This site poses a problem of mixed chemistry. Its helices and loops present a broad spread of leucines, methionines and aromatic rings, interrupted by charged and polar groups. A binder has to cover the greasy surface while leaving those groups either a partner or access to water.

The target is a DUF2507 domain-containing protein from Bacillales, possibly just one domain of it, and the binder is a helical minibinder of 73 residues. Every structure here is a model, and every gain, loss or tie is calculated rather than measured.

The target sequence is: MKVTDQLSALLPTASIAYAERMNMPYLGYHLLRETLTQTLLGESESPILYWVGKNMGRKIPIQSANGIILPFIRLGLGQLDLLKESEQHLHYSLSHTIYPYMSQERLSRTLSLECGVIAGAIEEWQGKETLVQMELGQKGSVQIHVSF

The starting binder is: SNPILRRLAMLSAIKEMAKNGEFTKEEAEKLKALLEEFIEALDDMEDDDNREAYEALKSKAREAIDELERAMQ

Structure prediction before any mutation:
Amino acid sequence: MKVTDQLSALLPTASIAYAERMNMPYLGYHLLRETLTQTLLGESESPILYWVGKNMGRKIPIQSANGIILPFIRLGLGQLDLLKESEQHLHYSLSHTIYPYMSQERLSRTLSLECGVIAGAIEEWQGKETLVQMELGQKGSVQIHVSF
Amino acid sequence: SNPILRRLAMLSAIKEMAKNGEFTKEEAEKLKALLEEFIEALDDMEDDDNREAYEALKSKAREAIDELERAMQ
């Protein structure tokens, strides 16, 4: 097969096709994630999630700052909008329908995964060490600042 | 909408990181406990329509647990 799927380095193609055929509600599985990761990881939640996300992101090839948007939607990580791009800085807005129902504390800890994915993908694309910082606002507003 | 795909991807990443020695013993122990509880939660779900997805998630989680156990030795 000559079609290159952005997620193929992350998962076998058959697994991707299989998973995308399943019809499961996001909310139920999001709540399961919240309870288990907070309880079992404790203070390690953010660093572990960031590392895991970075490993995932390094396997998602992108050719532009916008190239991560579709993988985010497909992985259910939310919707990224690129607000500003400069030579060594990117600014994204990240949104998800569940965010307004989460406390800022829970958002800051669990969104370490999303930050990691962005960091990994940008590092692989740019070939430079990348720093990702999150800024939380009202009603589940999330801003992502990327430096490299 | 794909929490299954995200979870499979996360489990694949955890397995690879464990194989490459990227976790401390304490981190591996916490992740193993997390994945064991995750498997139990999936076993408790009464949803035959998504049974294949639950089995795929459990299978990948067990693979990651195997690597985490090796990382703790």

Each design makes one or two changes to the best binder so far, the incumbent, and is compared with it.

We begin with I4->F in the binder's first helix, where isoleucine rests against target A19, M22 and M24. The prediction is a tie, so the incumbent stays. Phenylalanine meets the same residues, while binder A9 loses touch with target L10 and L11. This patch appears to accept a ring without rewarding it.

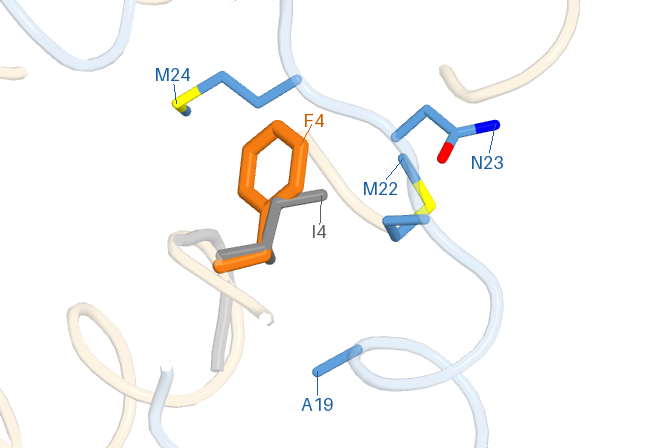
I4->F beside target A19, M22 and M24, with the old side chain gray, the new one orange and target residues blue. Each close-up shows one of several predicted models, with close polar atoms joined by dashes; the text counts only contacts that most of the models share.

Y54->M, in the third helix, replaces a tyrosine that leans on target M24. Again there is no predicted difference, and we keep the tyrosine. Methionine finds no steady partner, and binder A9 again loses its contacts, but binder N50 reaches target M22. The ring seems dispensable here.

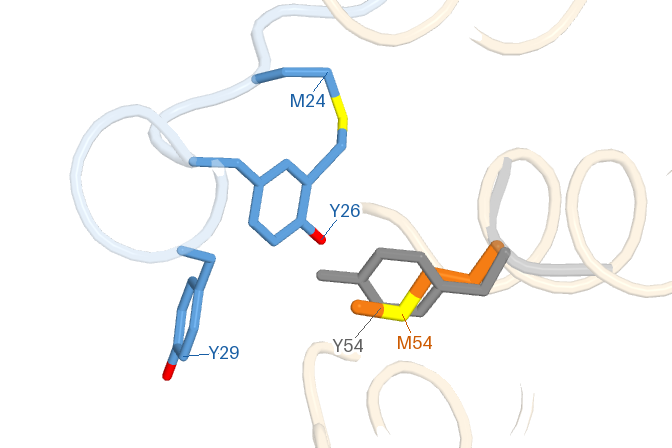
Y54->M with target M24, Y26 and Y29.

Now take L8->E + E16->L, both in the first helix. The leucine touches target L11, and the glutamate forms a salt bridge with target K59. This is a predicted loss, and the model cannot place the binder reliably. Putting charge against a leucine could hurt, as could removing the lysine's partner, but we cannot separate the two.

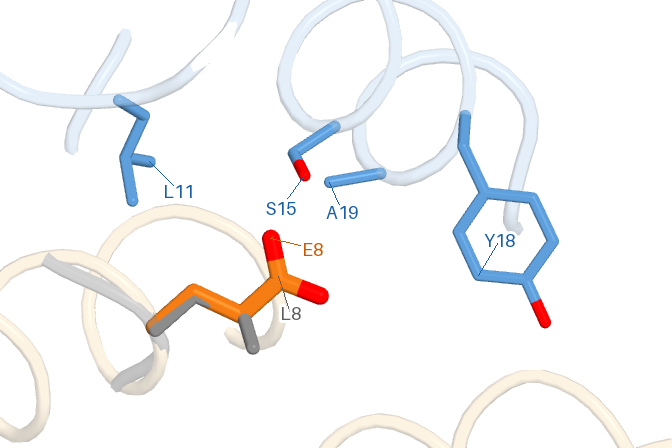
L8->E near target L11, Y18 and A19, with the variant laid onto the earlier design's pose.

L5->Y + E16->L changes that same glutamate along with a leucine nestled among target L11, I16, A19, E20 and L75. The pair gives a predicted loss, with no trustworthy binding arrangement. Tyrosine may be too bulky for that hollow, although the missing salt bridge could equally explain it.

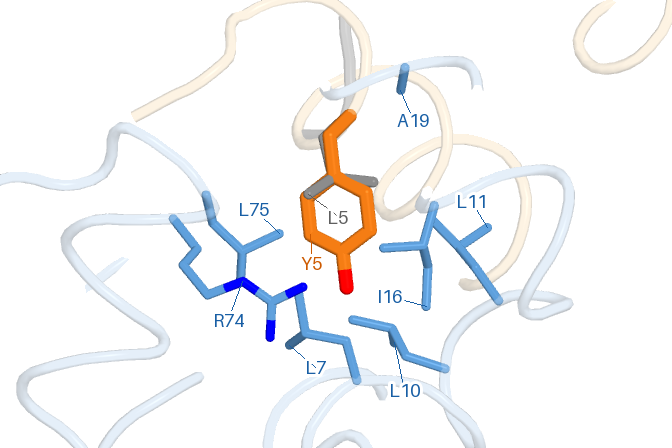
L5->Y among target L11, I16, A19 and L75, with the variant superimposed on the earlier design's pose.

In the second helix, L34->F alters a leucine lying across target L36, T37, L40 and L41. The design is predicted to draw level, and is not carried forward. The ring keeps these neighbors except L41, and binder E22 picks up target W51. Either hydrophobic shape apparently serves.

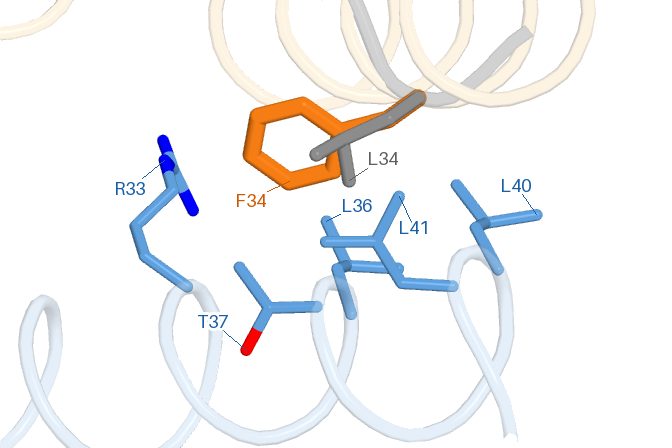
L34->F against target L36, T37, L40 and L41.

M10->S + E27->R spans two helices. The methionine reaches target M56 and L113, while the glutamate lies against target I48. We get a predicted loss, and the binder's position becomes uncertain. Serine is probably too short to fill the methionine's space, but the charge reversal may also contribute.

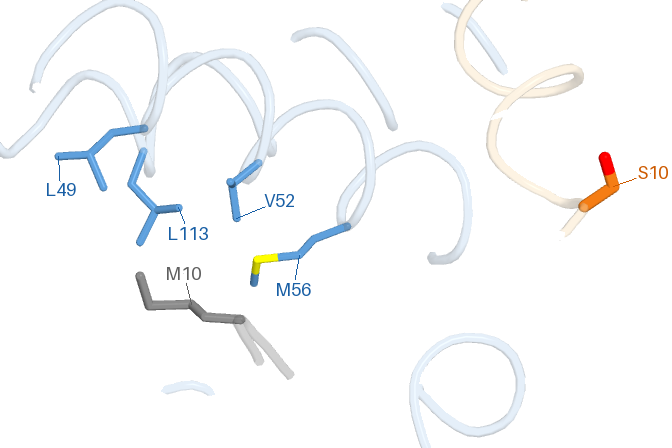
M10->S near target V52, M56 and L113, with the variant overlaid on the earlier design's pose.

Next comes E22->L + E52->L. The first glutamate, in a loop, only grazes target W51, N55 and R58; the second, in the third helix, touches target Y18 and shares a backbone hydrogen bond with it. A predicted loss follows, without a dependable model of the complex. Perhaps these positions suit water-loving side chains, though the contacts do not settle it.

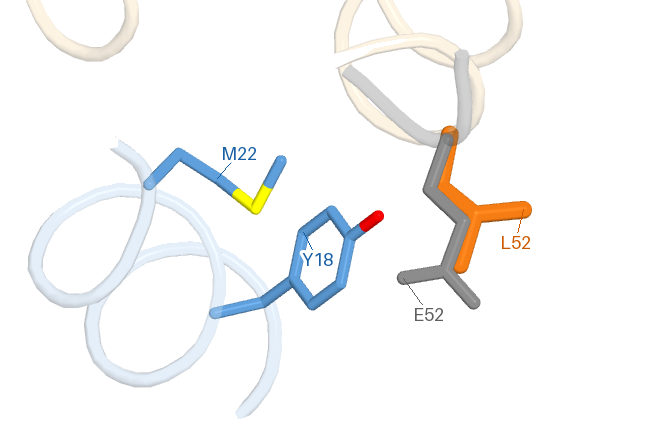
E52->L beside target Y18 and M22.

Back in the first helix, R7->V replaces an arginine lying against target Y29 and R33. The result is a large predicted gain, and this design becomes the incumbent. Valine contacts target L32 instead; binder K30 also gains target L41, while binder A9 lets go of target L11. The likely benefit is that a positive charge leaves the neighborhood of the target's arginine, and a compact hydrocarbon meets a leucine.

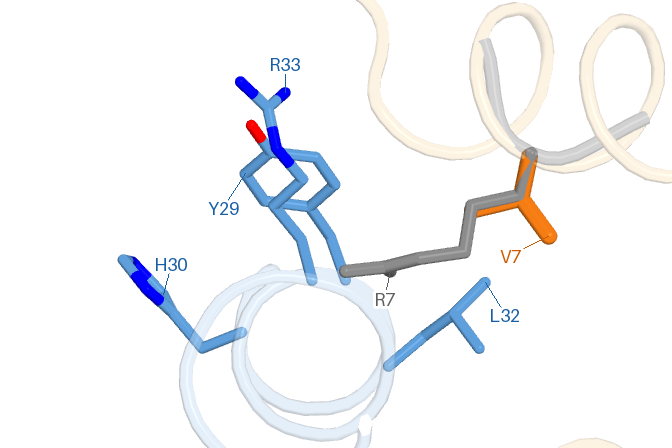
R7->V with target Y29, L32 and R33.

On this V7 background we try L31->T + E52->F. The binder's leucine, in the second helix, contacts target I48, and its glutamate contacts target Y18. Together they produce a predicted loss. Both new side chains only brush those partners. Binder K30 trades target L41 for a salt bridge with target E45, and binder F38 takes over target L36 from binder L34. Looser packing at either changed position may outweigh the new ion pair.

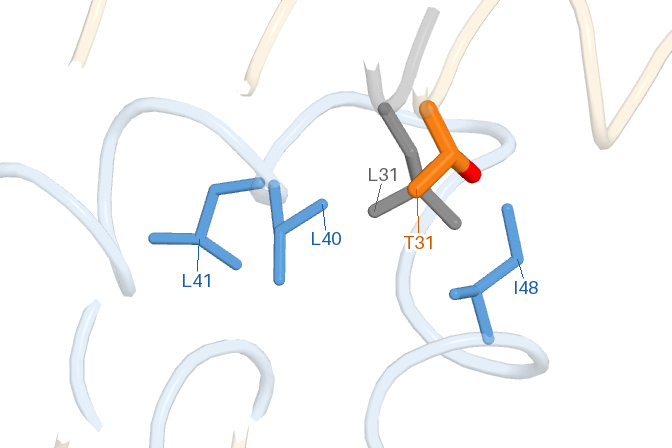
L31->T near target L40, L41 and I48.

S1->I + A9->F changes the terminal serine, which skims target I73 and G76, and a first-helix alanine touching target L10. The predicted loss is large, and no convincing complex emerges. A ring may not fit where a methyl group sat, but the alanine change is never tested alone.

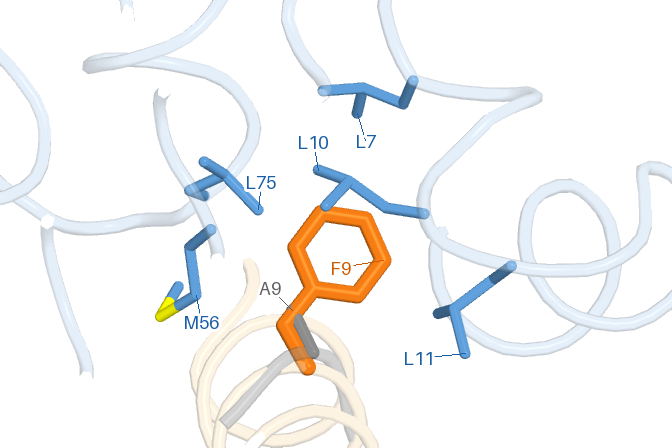
A9->F among target L10, L11, M56 and L75.

K30->I, in the second helix, replaces a lysine that rests on target L41 and hydrogen-bonds to target S44. It brings a large predicted loss. Isoleucine scarcely reaches target L40 and S44, and binder E27 loses target I48, although binder F23 gains target W51. Lysine seems to do two jobs, packing with its long stem and bonding with its tip, and a short branched chain does neither well.

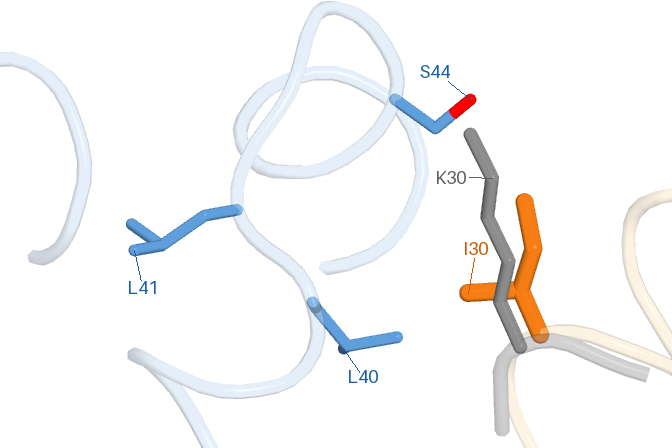
K30->I beside target L40, L41 and S44.

In the opening loop, N2->H changes an asparagine that hydrogen-bonds to the backbone of target A19. Here we see a predicted loss. Histidine lies against target E20 and R74 without making that bond, which suggests that its new contacts are a poor substitute for a well-placed amide.

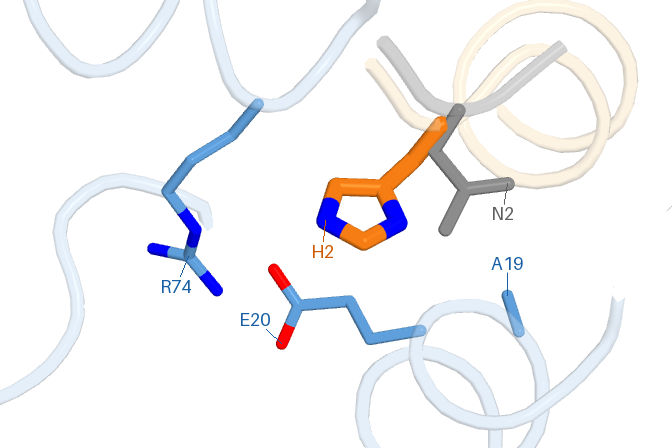
N2->H with target A19, E20 and R74.

L5->Y + L8->M returns to the first helix's leucines. In the incumbent, the former touches target I16, A19, E20 and L75, and the latter target L11. The outcome is a large predicted loss, with the binder's placement unresolved. Both designs containing Y5 lose, consistent with a crowded hollow, though each carries a second change.

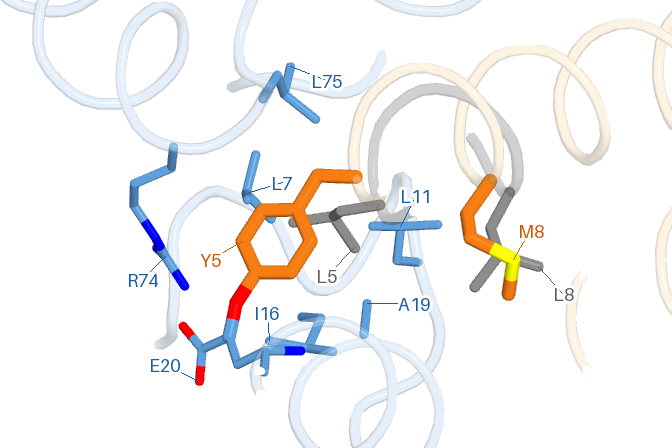
L5->Y + L8->M among target L11, I16, A19 and L75.

R6->Q + A13->S also sits in the first helix. The arginine contacts target Y29 and L77, hydrogen-bonds to Y29 and the backbone of target L75 and G76, and pairs with target E114, but lies close to the like charge of target R33. The alanine touches target N55. This is a predicted gain, and we have a new incumbent.

Glutamine gives up the salt bridge and the hydrogen bond to Y29, yet keeps the backbone bonds, packs against target Y29, L75 and L77, and hydrogen-bonds to target R33. Serine adds a hydrogen bond to target N55. Nearby, binder M10 gains target R33; farther off, binder F38 gains target L36 and binder Y54 moves from target M24 to P25. Turning repulsion into a bond plausibly helps, as may the new hydroxyl, so the credit belongs to the pair.

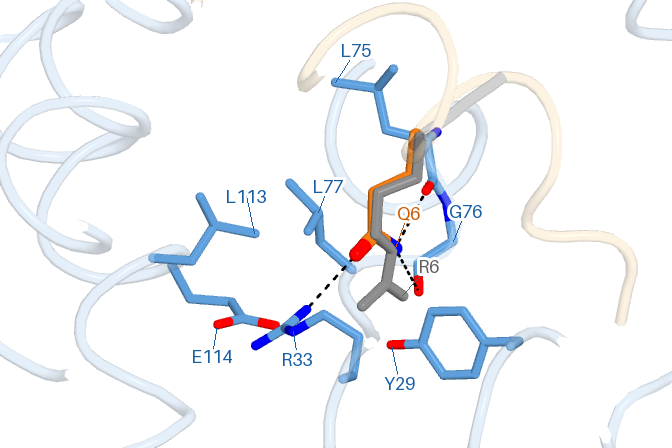
R6->Q with target Y29, R33, L75, G76 and E114.

With V7, Q6 and S13 in place, we try Q6->F + M17->F. The glutamine makes the network just described, and the methionine, farther along the helix, lies on target W51, V52 and N55. A large predicted loss results, leaving no reliable pose to inspect. Phenylalanine cannot supply glutamine's hydrogen bonds, and a rigid ring may fit worse than flexible methionine; either could be responsible.

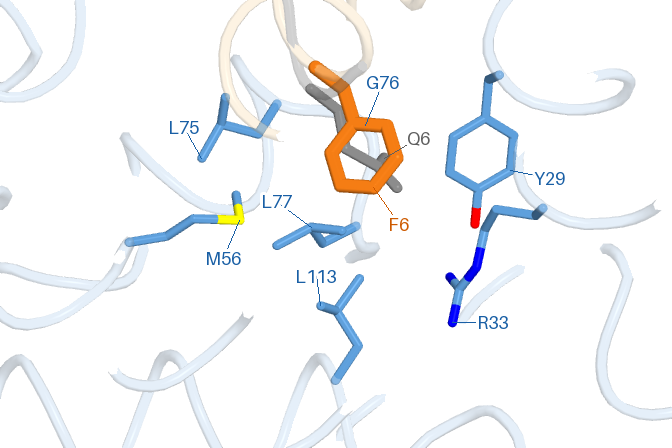
Q6->F near target Y29, R33, L75 and G76.

A53->S changes a third-helix alanine that touches target M22. The predicted effect is neutral, and the incumbent stands. Serine keeps that contact and adds a hydrogen bond to the backbone of target N23, perhaps worth no more than the bonds to water it replaces.

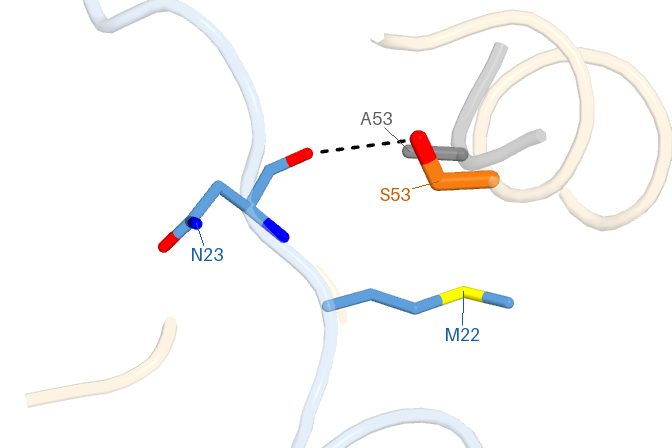
A53->S beside target M22 and N23.

The best design overall therefore carries R6->Q + R7->V + A13->S. It shows a large predicted gain over the start, and its interface is modelled with confidence.

Its sequence is: SNPILQVLAMLSSIKEMAKNGEFTKEEAEKLKALLEEFIEALDDMEDDDNREAYEALKSKAREAIDELERAMQ

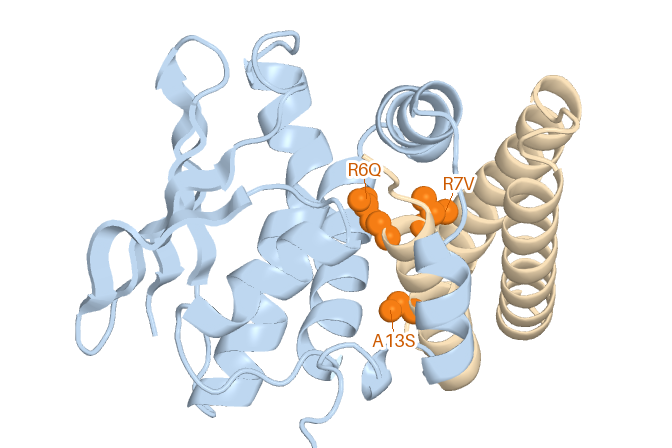
The whole final complex, with the target pale blue, the binder pale orange and the side chains that differ from the start as orange spheres.

So what does this target want? The predictions favor a first helix that keeps positive charge away from target R33. The clearest evidence is for a small hydrophobic residue at binder position 7, against target L32. Supported as a pair are a neutral amide at binder position 6, bonding to target R33 and the nearby loop backbone, and a small hydroxyl at position 13, facing target N55.

Around these, the predictions favor keeping binder L5, L8, A9, M10, M17 and L31 for close hydrophobic packing, and binder E16 opposite target K59, although all were tested only in paired changes. Single changes support the binder's long, polar-tipped K30 and the backbone hydrogen bond of its N2. Binder positions 4, 34, 53 and 54 tolerate the alternatives tried, without predicted benefit. What the predictions suggest avoiding is added bulk in snug spots, shortened side chains that no longer reach their partners, and greasy replacements for polar groups that already make useful bonds.